User: The target is a DUF2147 domain-containing protein from Alphaproteobacteria.

Target sequence: MLTMLFAMAAAAQSADSVVGTWHSPVKNGIIDIQKCGSSLCGTLQSGDDIKANPAAKDVNNKDEAQRGRQLKGIQMLSGFSWDGSAWSGGKVYNPSDGGTYSGKITPVDANSLKLRGCIIWPACKTDTWTRVR

Starting nanobody sequence: EVQLVESGGGLVQPGGSLRLSCAASGFTFSSNDIIGWVRRAPGKGEELVARIYPSIGVTYYADSVKGRFTISADISKNTAYLQMNSLRVEDTAVYYCARWIIDLAYFHATLIWGQGTLVTVSS

Predicted complex (target, then binder):
């Protein structure tokens, strides 16, 4: 009598599954996520404004000294900490209005993650980002 | 021109009440707008006092005013209100109506301020 079947446990998505290149529904942004220390760093690589003008600059930044930088390559994601199930406590910079908003990144599966962002509580939204590579 | 017009400020004794009004001019409030009150006391920075998101019925109050102040919006009258009860000397400030125009699809906001109305709480 052998009662041990190999149960195929569904693997939980690891904290590192969010590393990669992702498509955001917000202006079709393409964001490259890498780990930086114990946090995540996310840089804007493409999107509707960059496709329309590859030399587009960060003109709506609230800091006048930053307005001359190109949109391509700016850091949009920073300050996240892994809490056991999600990357929380982070910041999301939106060059469209120059605002920096709160963010939480939850891995869903190998090809999707959820970004929950709050413009000002209670105006919050959860988007699904899909992997590009 | 699009603007917010505050009214109802004045001089009141401690323990008194005032009702502030914020009227939209040149546009109509949407239930998706977030409307709030921010105050500036002499020599102090800005403090968010209260905020309402009418489409989902959610309100926020600073701890300093909880239980004493009530925010409301009447979309049909294009007006938001701040009922201030049990006023204290430390409530003395210029009170500004604020409107956040939220675009969740594009994840950004535009902030519009009124001109402010002075509330003085003094014996």
């Amino acid at each position: 009598m052998l009662t041990m079947l190999f149960a195929m446990a569904a693997a939980a998505q690891s904290a590192d599954s969010v590393v990669g290149t992702w498509h955001s529904p917000v202006k079709n942004g393409i964001i490259d996520i890498q780990k930086c220390g114990s946090s995540l760093c996310g840089t804007l690589q493409s999107g509707d404004d960059i496709k329309a003008n590859p030399a587009a600059k960060d003109v709506n930044n609230k800091d006048e000294a930053q307005r001359g930088r190109q949109l391509k390559g700016i850091q949009m994601l920073s300050g996240f900490s892994w809490d056991g199930s999600a990357w929380s406590g982070g910041k999301v910079y939106n060059p469209s209005d120059g605002g920096t908003y709160s963010g939480k990144i939850t891995p869903v599966d190998a090809n999707s993650l959820k970004l929950r962002g709050c413009i000002i509580w209670p105006a919050c939204k959860t988007d699904t980002w899909t992997r590009v590579r | 021109e699009v603007q917010l017009v505050e009214s109802g400020g004045g001089l009141v004794q401690p323990g008194g009440s005032l009702r502030l009004s914020c009227a939209a001019s040149g546009f109509t409030f949407s239930s998706n707008d977030i409307i709030g009150w921010v105050r500036r006391a002499p020599g102090k920075g800005e403090e968010l006092v209260a905020r309402i998101y009418p489409s989902i019925g959610v309100t926020y109050y600073a701890d300093s005013v909880k239980g004493r102040f009530t925010i409301s919006a009447d979309i049909s009258k294009n007006t938001a209100y701040l009922q201030m009860n049990s006023l204290r000397v430390e409530d003395t400030a210029v009170y500004y109506c604020a409107r956040w125009i939220i675009d969740l699809a594009y994840f950004h906001a535009t902030l519009i301020w009124g001109q402010g109305t002075l509330v003085t709480v003094s014996s």

Structures and outcomes here are computed rather than measured, with each effect reflecting how a prediction rates the interface.

The first step is R51Y+I56Y in the binder's CDR2, numbering sequentially along each chain. What happens?

Expert: It ranks far better and becomes the running best. The starting design has no reliable placement on the target. Now Y51 lies against target I120 and W121 and hydrogen bonds to the W121 backbone, while Y56 rests on target P122. Aromatic rings plausibly suit this nonpolar patch, though this step cannot divide the credit between the replacements.

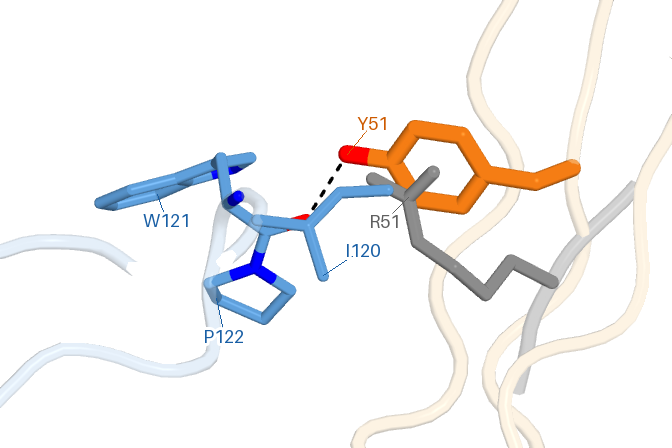
R51Y, with the old side chain gray, the new one orange, and target I120, W121 and P122 blue. These views use one predicted model apiece and draw its polar contacts as dashes; the text goes by what most predictions agree on, which may be fewer bonds.

User: What does Y106Q in CDR3 do?

Expert: The design ranks better, so Q106 is carried forward. Y106 only grazes target N94, whereas Q106 makes a backbone hydrogen bond to it. Since the bond involves the backbone, glutamine may help by letting the loop settle differently.

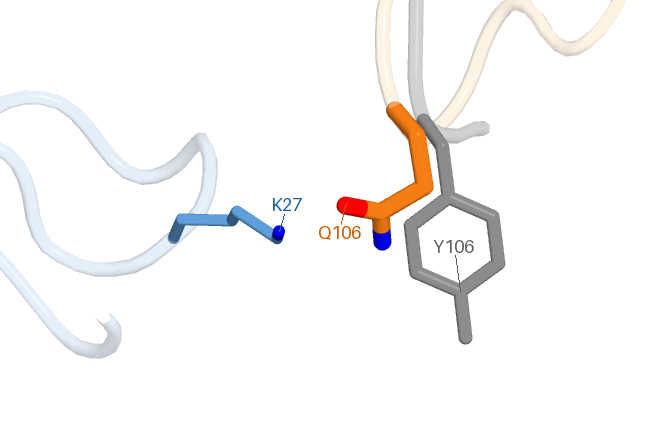
Y106Q, shown with target K27.

User: And F107M, next door?

Expert: That ranks worse than the running best. F107 nestles among target V92, Y101, G117, C118, I119 and K125. Methionine keeps the backbone hydrogen bond to target N94 but packs against only G117 and K125, suggesting that a flexible chain fills this site less fully than a flat ring.

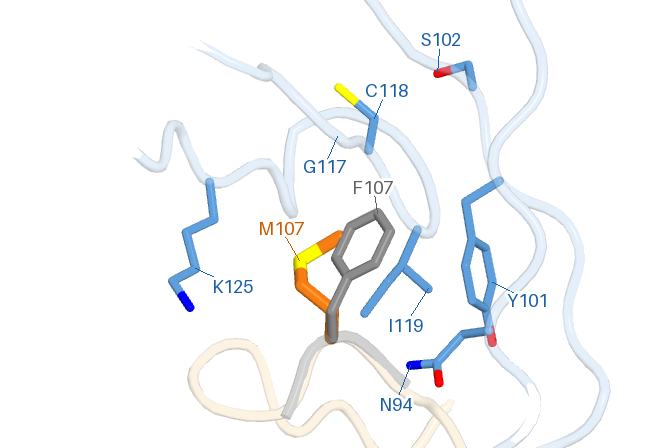
F107M among target N94, Y101, G117, C118, I119 and K125.

User: How does V58K in CDR2 fare?

Expert: It ranks far worse. V58 sits against target W121 and P122, and with lysine the binder has no dependable predicted position. A long, charged side chain is probably a poor match for those rings.

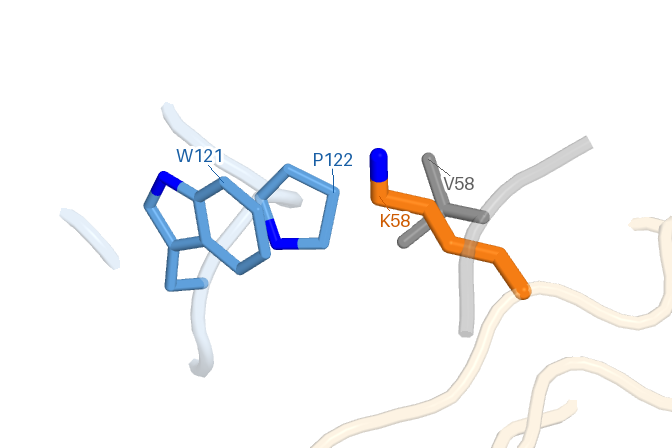
V58K beside target W121 and P122.

User: What about Y51K?

Expert: Lysine here ranks far worse. It still touches target I120 and hydrogen bonds to the W121 backbone, but loses tyrosine's packing against W121. The hydrogen bond alone seems insufficient.

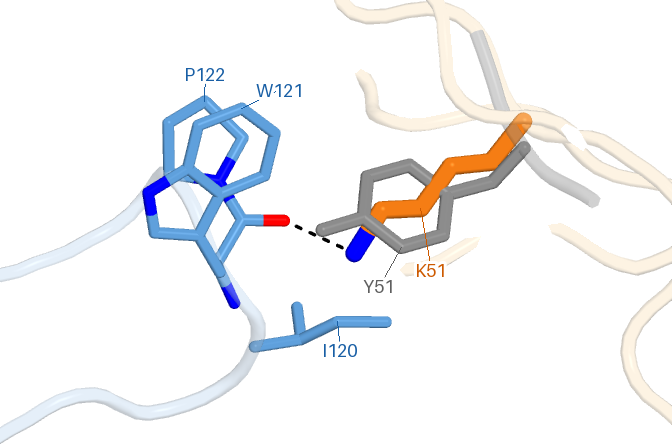
Y51K with target I120, W121 and P122.

User: And the opposite charge, Y51D?

Expert: This also ranks far worse. Tyrosine's contacts with target I120 and W121 give way to a complex too uncertain to interpret. With both charges disfavored, the likely need is for a large, uncharged surface.

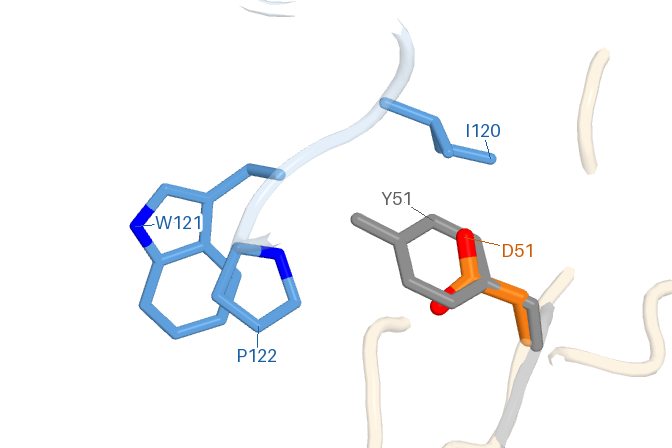
Y51D laid onto the earlier design's pose, with target I120, W121 and P122.

User: What happens with Y51R, which restores the starting residue?

Expert: The reversal ranks far worse. Arginine reaches target I120 but loses both the packing and the hydrogen bond at W121, and binder I102 loses contact with target A123. This isolates Y51 as important to the running best, even with Y56 present.

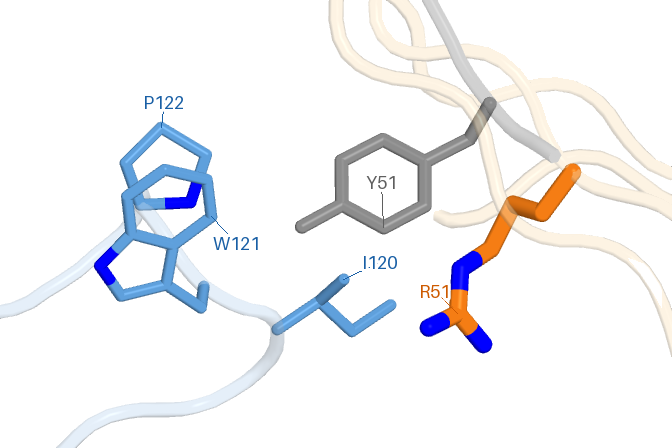
Y51R near target I120, W121 and P122.

User: Back in CDR3, what does F107Q give?

Expert: A design that ranks far worse. Phenylalanine's broad contact with the target strands, including V92, Y101 and I119, is replaced by no trustworthy arrangement at all. A polar amide presumably suits this largely nonpolar site even less than methionine does.

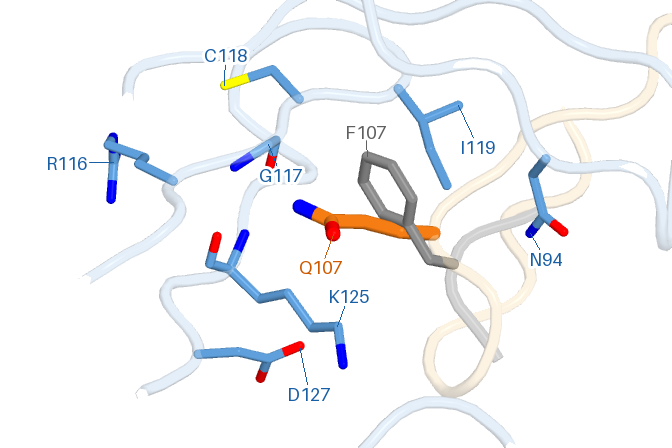
F107Q overlaid on the earlier design's pose, with target N94, G117, C118, I119 and K125.

User: How about Y53M in CDR2?

Expert: The ranking is about the same, and Y53 stays. Either side chain rests against target P122, so this contact does not appear to require a ring or a hydroxyl.

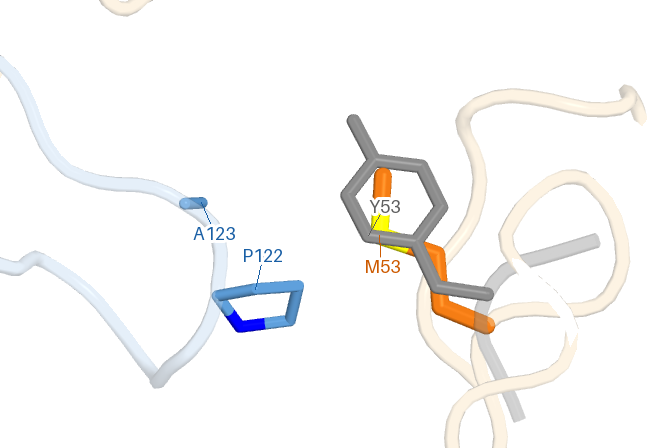
Y53M beside target P122 and A123.

User: The next step combines V58I+I101K+A105E+H108S. How does it compare?

Expert: It ranks better, and all four replacements enter the running best. In CDR2, I58 covers target W121 and P122 as valine does. In CDR3, binder position 101 has no stable target contact before or after, and S108 takes over histidine's contact with target D97. E105 gives up alanine's backbone hydrogen bond to target K125 and only brushes V26 and K125. These contacts do not explain the gain, and no single replacement can claim it.

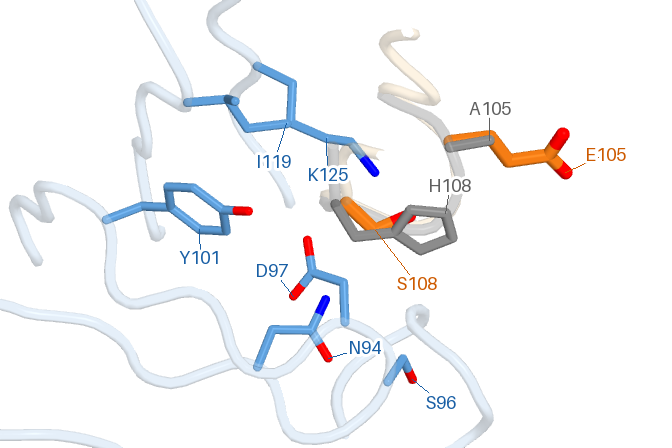
H108S and A105E with target N94, S96, D97, Y101, I119 and K125.

User: What is the effect of W100R in CDR3?

Expert: It ranks far worse. W100 leans on target I120, while arginine merely skims I119. Binder Y51 also loses its hydrogen bond to the target W121 backbone, and binder I102 leaves target A123. The bulky tryptophan may both cover a hydrophobic side chain and support neighboring contacts.

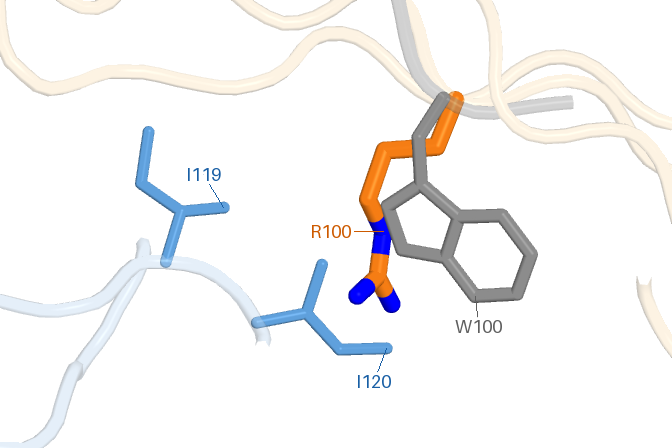
W100R next to target I119 and I120.

User: And I34V+I58V+L104T+S108M, spanning all three CDRs?

Expert: Together they rank far worse. The binder sits differently, without the contacts of I34 to target I120, I58 to target W121 and P122, or L104 to target A123 and C124. Binder position 108 moves from target D97 to K125 and T126. Trimming several nonpolar side chains may undermine the original arrangement, but the effects cannot be separated.

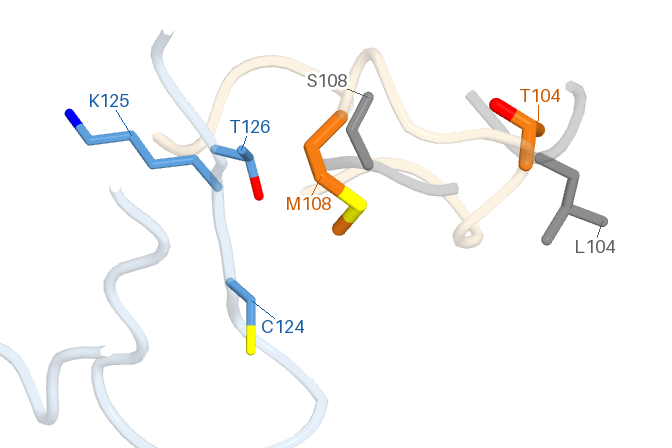
S108M and L104T, with the old binder laid onto the new pose, near target C124, K125 and T126.

User: What does Y51R do in the current running best?

Expert: Again it ranks far worse. This time arginine keeps both the contact with target I120 and the hydrogen bond to the W121 backbone, and binder Y53 gains target A123. Packing against W121 is still lost, as with lysine, which supports the inference that tyrosine's ring matters.

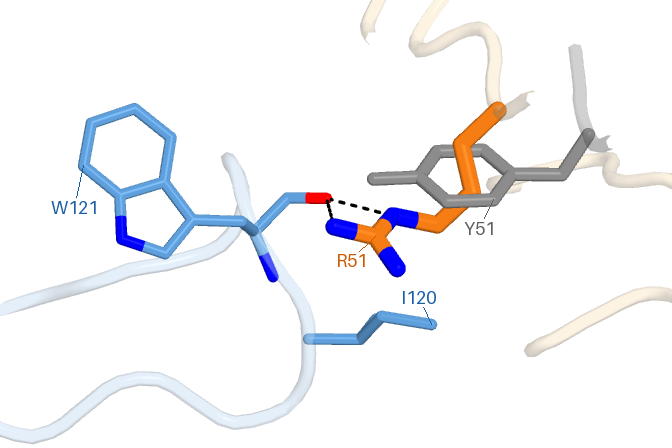
Y51R with target I120 and W121.

User: How does S108I in CDR3 turn out?

Expert: Isoleucine ranks worse than serine. It keeps the contact with target D97 and adds S96, but binder F107 loses target V92. A branched, hydrophobic side chain against this polar loop may nudge the neighboring phenylalanine out of place.

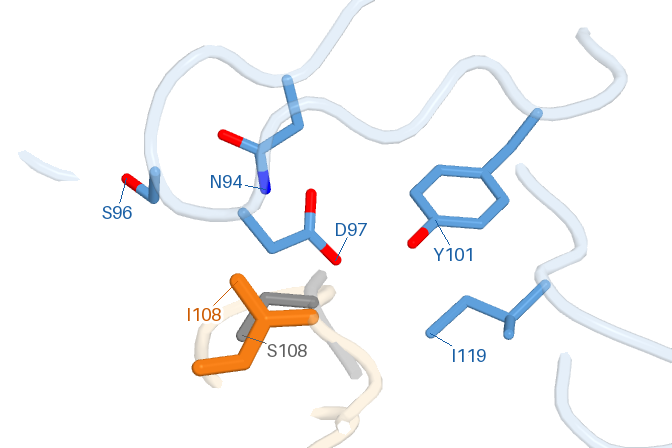
S108I amid target N94, S96, D97, Y101 and I119.

User: What about D33N+S55A, in CDR1 and CDR2?

Expert: The ranking is essentially unchanged, and the pair is not kept. Neither position touches the target consistently before or after, which may be why removing a charge and a hydroxyl matters little.

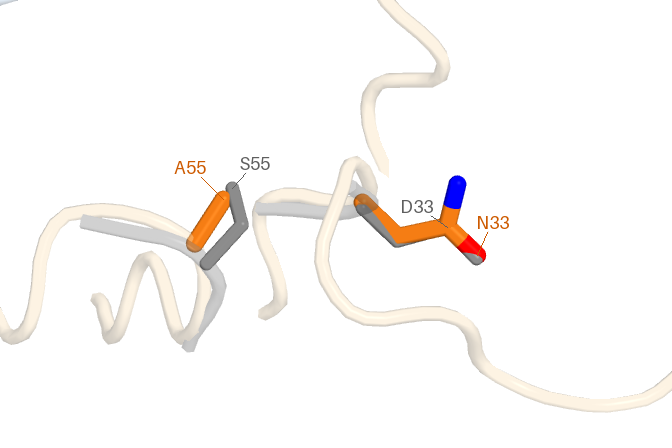
D33N and S55A, with no target residue close enough to draw.

User: What comes of adding a hydroxyl with F107Y?

Expert: The design ranks worse. Tyrosine retains the backbone hydrogen bond to target N94 and adds hydrogen bonds to target D127 and the K125 backbone. It now lies against V26, G117, K125 and D127, however, leaving V92, Y101, C118 and I119. The new polar bonds apparently do not repay the lost nonpolar packing.

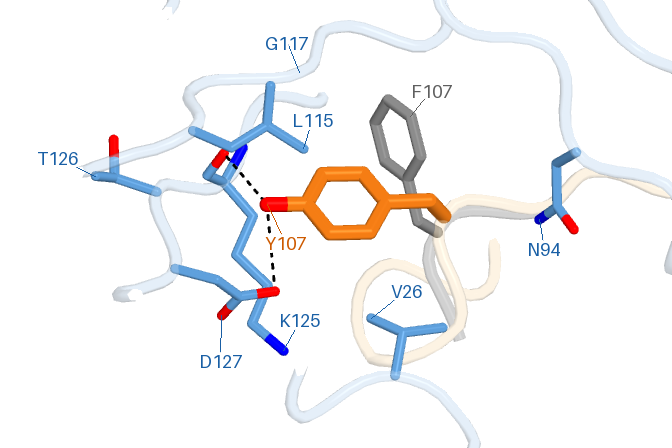
F107Y with target V26, N94, G117, K125 and D127.

User: And L104W, in the same loop?

Expert: Tryptophan ranks far worse. It keeps leucine's contacts with target A123 and C124, adds I119 and K125, and makes a backbone hydrogen bond to K125. Meanwhile the binder's CDR2 contacts shift: Y51 gains a hydrogen bond to the target I120 backbone, Y53 trades target P122 for A123, Y56 loses P122, and I58 loses target W121. The larger ring seems to gain local contact at the expense of CDR2's fit.

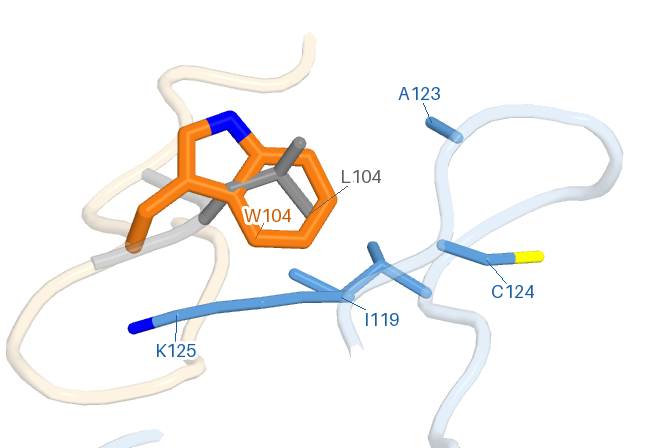
L104W against target I119, A123, C124 and K125.

User: How does I34V+Y53W, in CDR1 and CDR2, compare?

Expert: The pair ranks far worse. In the running best, I34 touches target I120 and Y53 touches target P122, but the variant cannot be placed with confidence. I34V appears in both this and an earlier unfavorable combination, yet never alone, so the bulk of W53 could equally be responsible.

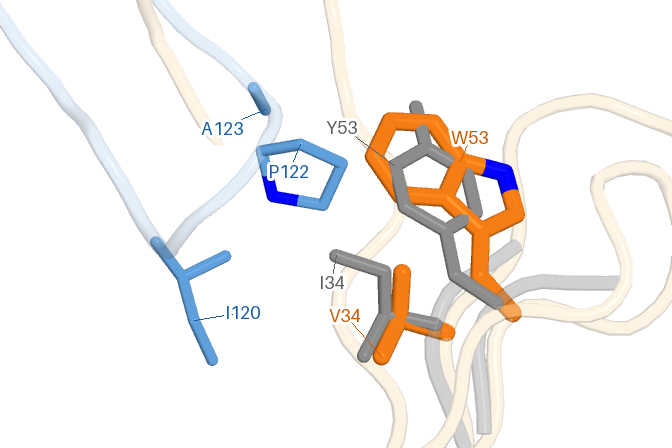
Y53W and I34V laid onto the earlier design's pose, with target I120, P122 and A123.

User: Which design is best overall?

Expert: The one carrying R51Y+I56Y+V58I+I101K+A105E+Y106Q+H108S. It ranks far better than the start, although confidence in its predicted interface is only moderate.

Its sequence is: EVQLVESGGGLVQPGGSLRLSCAASGFTFSSNDIIGWVRRAPGKGEELVAYIYPSYGITYYADSVKGRFTISADISKNTAYLQMNSLRVEDTAVYYCARWKIDLEQFSATLIWGQGTLVTVSS

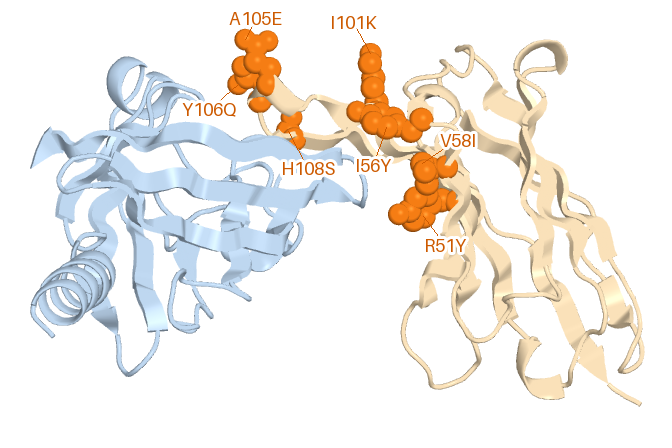
The whole final complex, with the target pale blue, the binder pale orange, and side chains that differ from the start as orange spheres.

User: What does this target want from a binder?

Expert: The predictions favor aromatic and nonpolar coverage of the target stretch from I119 to C124. Binder I34, Y51 and W100 gather around target I120, while Y51, Y53, Y56 and I58 cover target W121 and P122 between them. Binder I102 meets target I119 and A123, and binder L104 meets A123 and C124. Alongside, binder F107 fills the site by target V92 and Y101, and backbone hydrogen bonds link binder Q106 and F107 to target N94 and binder A109 to target D97.

On the binder, the clearest preferences are tyrosine at 51 and phenylalanine at 107. Single comparisons also favor tryptophan over arginine at 100, leucine over tryptophan at 104, glutamine over tyrosine at 106, and serine over isoleucine at 108. Position 58 accommodates valine or isoleucine, and 53 accepts tyrosine or methionine.

The predictions favor keeping charge away from 51, 58 and 100, and polar groups away from 107. They also favor preserving the existing fit over adding contacts, since the extra contacts at 104, 107 and 108 each come with lost packing and a worse ranking.